A binder for this site on the phosphocarrier protein HPr from Thermoproteota had to cover exposed leucines while accommodating the serines, histidines and charged side chains around them. The surface was part helix and part loop, so nonpolar packing had to coexist with backbone groups that are costly to bury without a hydrogen-bond partner.

Target sequence: MARKRTAVKLMNELGLSGRAASLFVETARKFKSHIIVQKDGEKADAKNLHKVLSLHAECGHTIVITAEGPDAEEAVSELVSLVKNRFGEMKKFRM

Starting sequence of the 88-residue minibinder: SKMERFVRVFYEILMEGKKIESAEELHKAASKKAKSDEFDKAYKKLSKKPESLKLFERLLKHAQRVAKKKPEFAGDSAYDLAYIAASQ

All structures and effects on binding were computed, and none was measured by experiment. Each variant carried one binder mutation and was compared with the template, the best design up to that point.

## Variant 1: Leu55Tyr

Leu55, in binder helix 4, rested against target His50, Leu53 and Ser54. With tyrosine in its place, the design ranked far worse. No reliable bound structure emerged, but the larger, rigid ring may have been too bulky for the space that leucine filled.

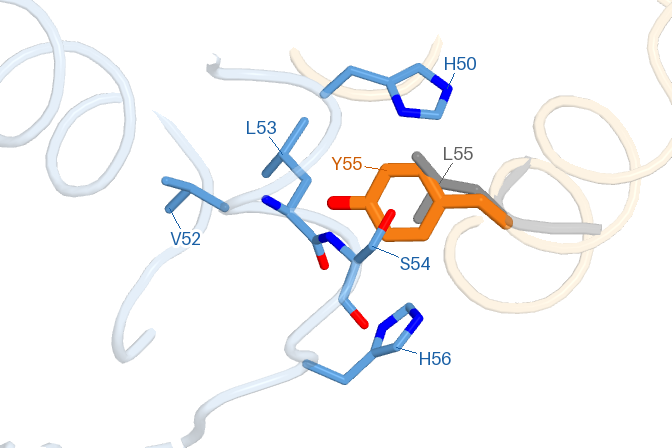
Leu55Tyr is laid onto the template's pose, with the old side chain in gray, the new one in orange and target His50, Val52, Leu53, Ser54 and His56 in blue. These views use one predicted model apiece and draw its polar contacts as dashes; only those that persist from model to model count as bonds in the text.

## Variant 2: Ile84Leu

In binder helix 5, Ile84 packed against target His50. Its isomer leucine was predicted to weaken binding. Leu84 only grazed that histidine, and binder Asp76 lost its packing against target Gly18, suggesting that side-chain shape mattered here as well as hydrophobicity.

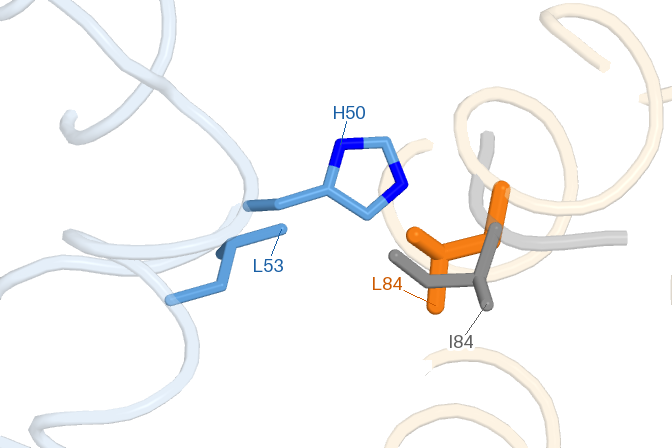
Ile84Leu is shown with target His50 and Leu53.

## Variant 3: Lys70Gly

Lys70, in a binder loop, lay against target Glu13 and formed a salt bridge with it. The glycine variant ranked far worse and could not be placed on the target with confidence. Loss of the charge pair and its packing was a likely cause, perhaps compounded by a more flexible loop.

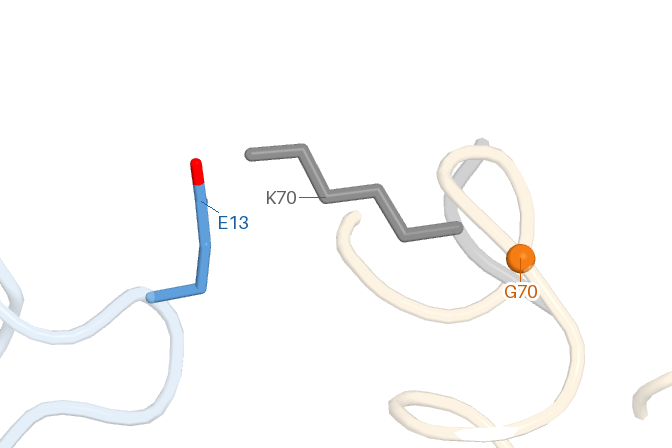
Lys70Gly is shown beside target Glu13.

## Variant 4: Val66Glu

Val66 of binder helix 4 made only marginal contact with target Leu14. Glutamate greatly weakened predicted binding and left the bound geometry uncertain. A carboxylate may have been poorly tolerated near the target's nonpolar Leu14 and negatively charged Glu13.

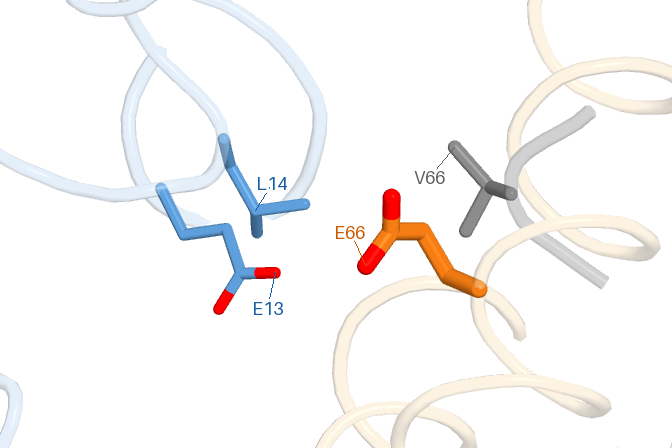
Val66Glu appears with target Glu13 and Leu14.

## Variant 5: Asp80Gln

From binder helix 5, Asp80 touched target Ser17 and hydrogen-bonded to the backbone of Gly18. Mutation to glutamine ranked far worse, with no dependable model of the complex. A short, charged acceptor probably suited this backbone site better than a longer, neutral amide.

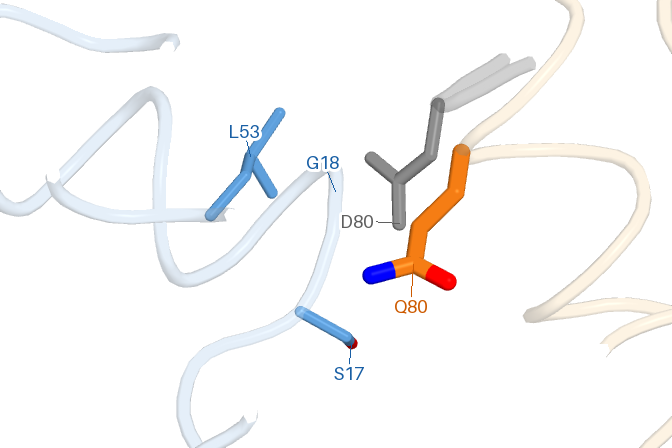
Asp80Gln is drawn with target Ser17, Gly18 and Leu53.

## Variant 6: Glu51Ala

Glu51, in binder helix 4, had no persistent contact with the target. The alanine variant ranked worse. Ala51 likewise found no stable partner, so the contacts did not explain the result.

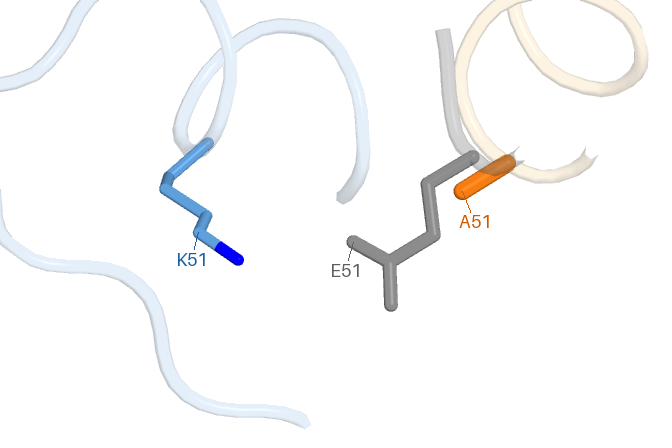
Binder mutation Glu51Ala is shown with target Lys51.

## Variant 7: Asp76Ser

Asp76 of binder helix 5 packed against target Leu14 and Gly18, and engaged target Arg19 through both a backbone hydrogen bond and a salt bridge. Serine was predicted to weaken binding. The new contacts could not be established, but a small neutral hydroxyl plausibly lacked the reach and charge of the carboxylate.

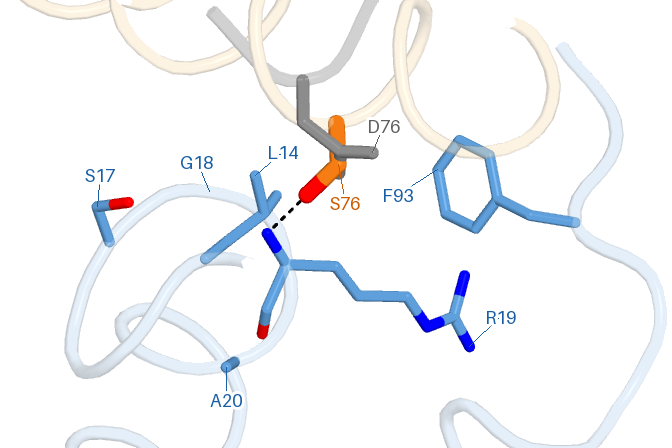
Asp76Ser is shown among target Leu14, Ser17, Gly18, Arg19, Ala20 and Phe93.

## Variant 8: Leu55Ile

Binder Leu55, which contacted target His50, Leu53 and Ser54, was changed to isoleucine. The variant ranked worse, and its position on the target was unresolved. Together with the tyrosine result, this suggested a preference for the shape of leucine, which branches farther from the backbone than isoleucine does.

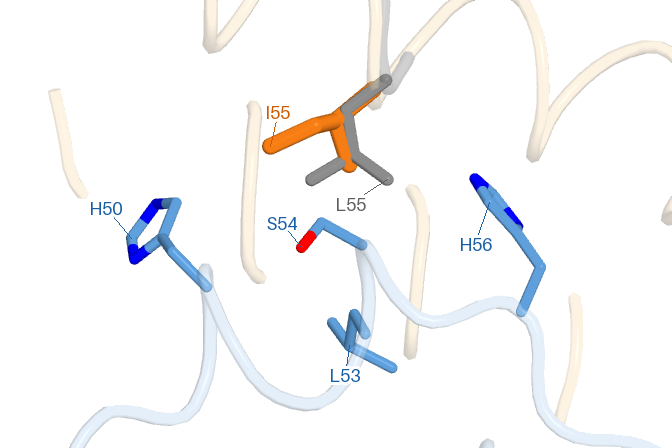
Leu55Ile appears with target His50, Leu53, Ser54 and His56.

## Variant 9: Asp76Asn

Asparagine replaced binder Asp76, the partner of target Leu14, Gly18 and Arg19. Predicted binding weakened sharply, and no trustworthy complex was obtained. Because asparagine is about the size of aspartate, the likely cause was the lost charge or the exchange of an acceptor oxygen for a donor group.

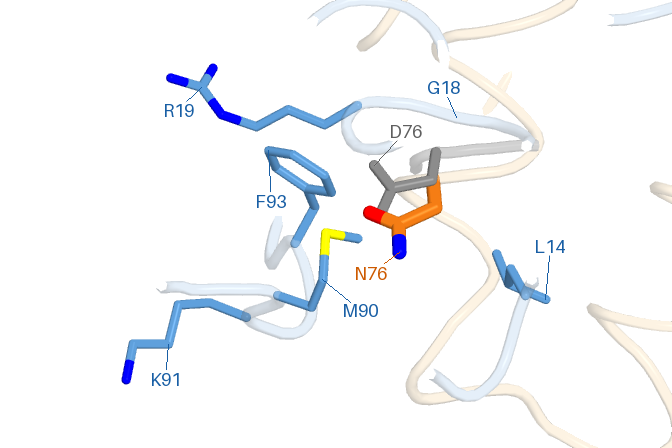
Asp76Asn is drawn with target Leu14, Gly18, Arg19, Met90, Lys91 and Phe93.

## Variant 10: Phe73Ala

The ring of Phe73, in binder helix 5, lay against target Glu13 and Leu14. Truncation to alanine ranked far worse and gave no well-defined binding mode. A methyl group presumably covered too little of this target loop.

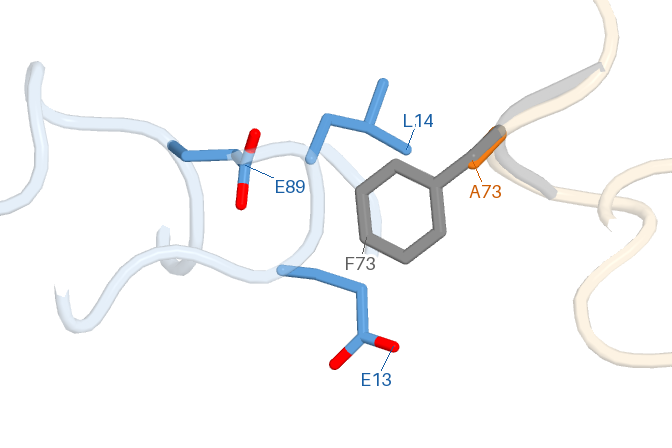
Phe73Ala is laid onto the template's pose beside target Glu13, Leu14 and Glu89.

## Variant 11: Leu59Ser

Leu59 of binder helix 4 leaned on target His56. Serine was predicted to weaken binding greatly. The complex was too uncertain to interpret, although a small polar residue could have sacrificed both packing against the histidine ring and helix stability.

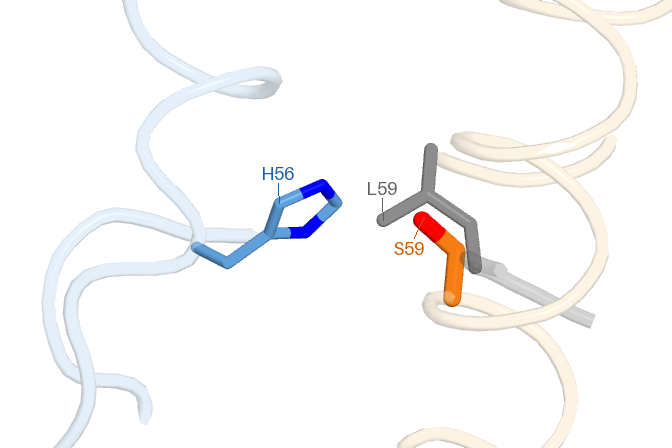
Leu59Ser is shown next to target His56.

## Variant 12: Asp76Pro

Proline was introduced at binder Asp76, which met target Leu14, Gly18 and Arg19. This variant ranked far worse and had no reliable placement. Like serine and asparagine, proline lacked the carboxylate, and it may also have distorted helix 5. The starting design remained the template.

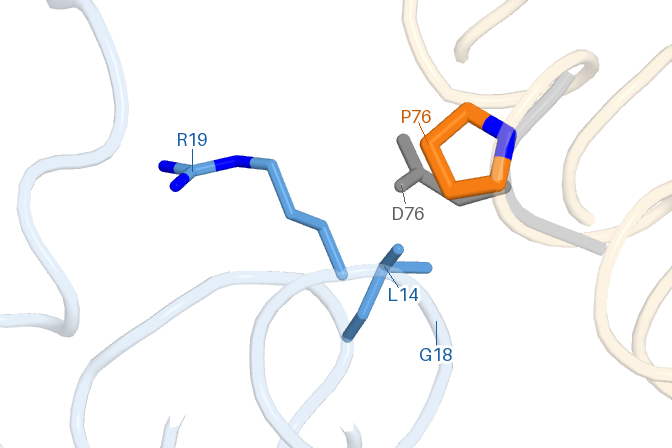
Asp76Pro appears with target Leu14, Gly18 and Arg19.

## Variant 13: His62Arg

His62, in binder helix 4, only brushed target Leu14. The arginine variant ranked better and became the template. Arg62 packed against target Leu14 and hydrogen-bonded both to its backbone and to Ser17, so the gain probably came from a longer side chain bringing donors to the target loop. The salt bridge between binder Asp76 and target Arg19 disappeared, implying that it was dispensable in this setting.

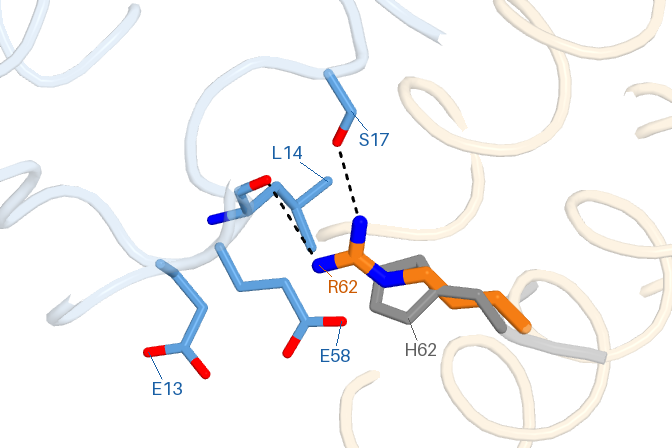
His62Arg is shown with target Glu13, Leu14, Ser17 and Glu58.

## Variant 14: Asp80Leu

In the template carrying His62Arg, leucine replaced binder Asp80, which contacted target Ser17 and hydrogen-bonded to the Gly18 backbone. The result ranked far worse, without a credible bound arrangement. A leucine side chain cannot accept a hydrogen bond, and as with glutamine, the loss was consistent with a need for a compact carboxylate.

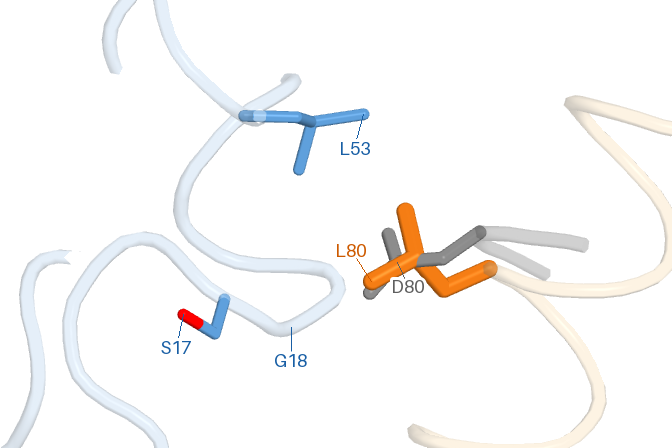
Asp80Leu is drawn with target Ser17, Gly18 and Leu53.

## Variant 15: Tyr83Phe

Tyr83 of binder helix 5 sat against target Leu49 and Leu53. Removing its hydroxyl was predicted to strengthen binding, and the mutation joined His62Arg in the template. Phe83 packed against target Leu49 and His50, while a contact between binder Arg8 and target Met95 was lost. The less polar ring may have been easier to bury on this largely nonpolar patch.

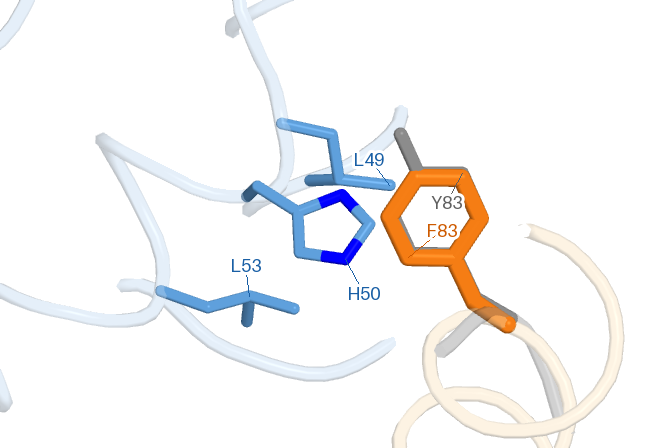
Tyr83Phe appears with target Leu49, His50 and Leu53.

## Variant 16: Phe73Asn

In this template, binder Phe73 touched target Glu13, Leu14 and Glu89. With asparagine there, the design ranked worse. Asn73 kept contact with target Leu14 and hydrogen-bonded to Glu13 and Lys92. Elsewhere, binder Val7 and Tyr79 gained packing against target Met95 and Phe93, respectively, and binder Glu72 came close to the like-charged target Glu13. The added contacts apparently failed to offset the missing ring and this possible repulsion.

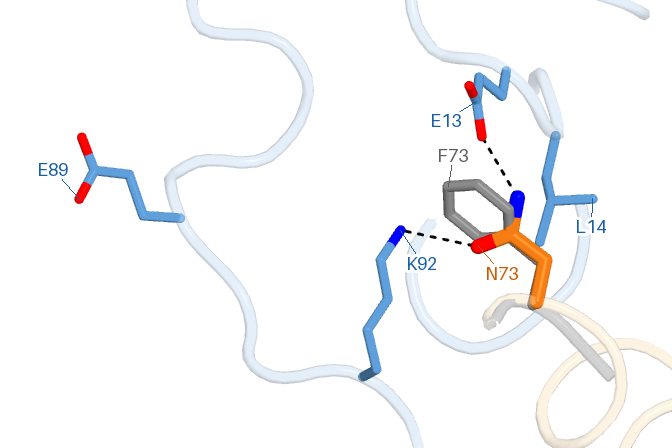
Phe73Asn is shown with target Glu13, Leu14, Glu89 and Lys92.

## Variant 17: Ser77Met

Ser77, in binder helix 5, made no lasting contact with the target. Methionine strengthened predicted binding and was carried forward with His62Arg+Tyr83Phe. Met77 reached target Leu14, where its long, flexible side chain probably buried more nonpolar surface.

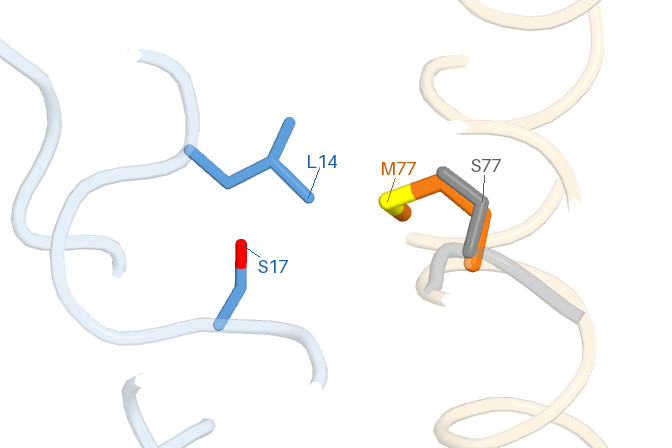
Ser77Met is drawn beside target Leu14 and Ser17.

## Variant 18: Asp40Ser

Asp40 lay in binder helix 3, away from the interface. The serine variant ranked about the same, and the template was kept. Ser40 did not engage the target either, consistent with a position that contributed little to recognition.

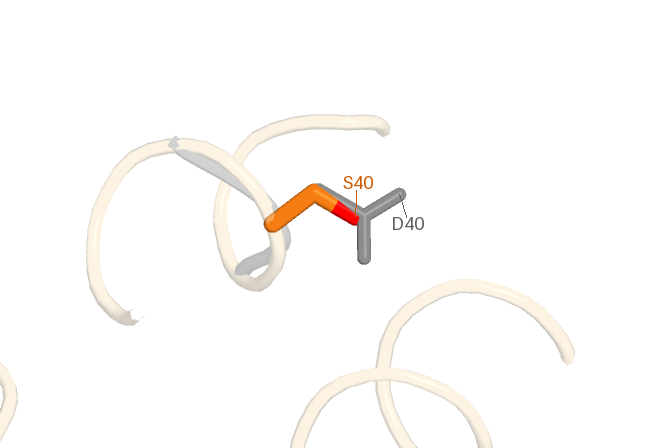
Asp40Ser is shown with no target residue near enough to be drawn.

## Variant 19: Phe73Ala

Binder Phe73, lying against target Glu13 and Leu14, was again truncated to alanine, now in the His62Arg+Ser77Met+Tyr83Phe template. The variant ranked worse. Ala73 retained contact with target Leu14 but not Glu13, and binder Asp76 lost its hydrogen bond to the target Arg19 backbone. The ring therefore seemed both to cover the loop and to support a neighboring interaction. The penalty was milder than in the starting design, possibly because the retained mutations together steadied the interface.

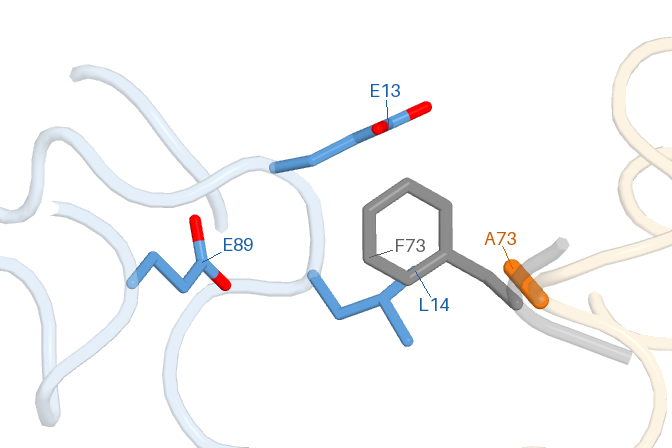
Phe73Ala appears with target Glu13, Leu14 and Glu89.

## Final design and site preferences

The best design was His62Arg+Ser77Met+Tyr83Phe, which ranked far better than the start and had a confidently predicted interface.

Final sequence: SKMERFVRVFYEILMEGKKIESAEELHKAASKKAKSDEFDKAYKKLSKKPESLKLFERLLKRAQRVAKKKPEFAGDMAYDLAFIAASQ

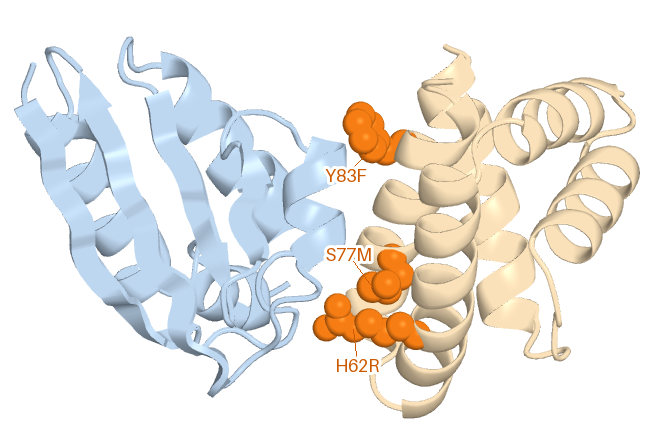
The whole final complex is shown with the target in pale blue, the binder in pale orange and the side chains that differ from the start as orange spheres.

Along the target segment from Glu13 to Arg19, the predictions favored nonpolar cover combined with hydrogen bonds to the backbone. In the binder, this meant an aromatic ring at 73 and methionine at 77 against target Leu14, arginine at 62 to reach that residue's backbone and target Ser17, and lysine at 70 to pair with target Glu13. Aspartates at binder positions 76 and 80, bonded to the backbones of target Arg19 and Gly18, outranked every replacement tried.

Around target Leu49, His50, Leu53 and His56, the predictions favored closely fitted hydrophobic side chains: leucine at binder position 55, phenylalanine at 83 and isoleucine at 84. Binder Arg58 packed against target His56 but was never varied. Leucine was preferred to serine at binder position 59, although it was not among the final contacts.

The changes to avoid, by these predictions, were removing either interface aspartate or the lysine at 70, replacing the ring at 73 with a small or polar group, placing an acid at 66, and altering the side-chain shape at 55 or 84, even by exchanging leucine and isoleucine.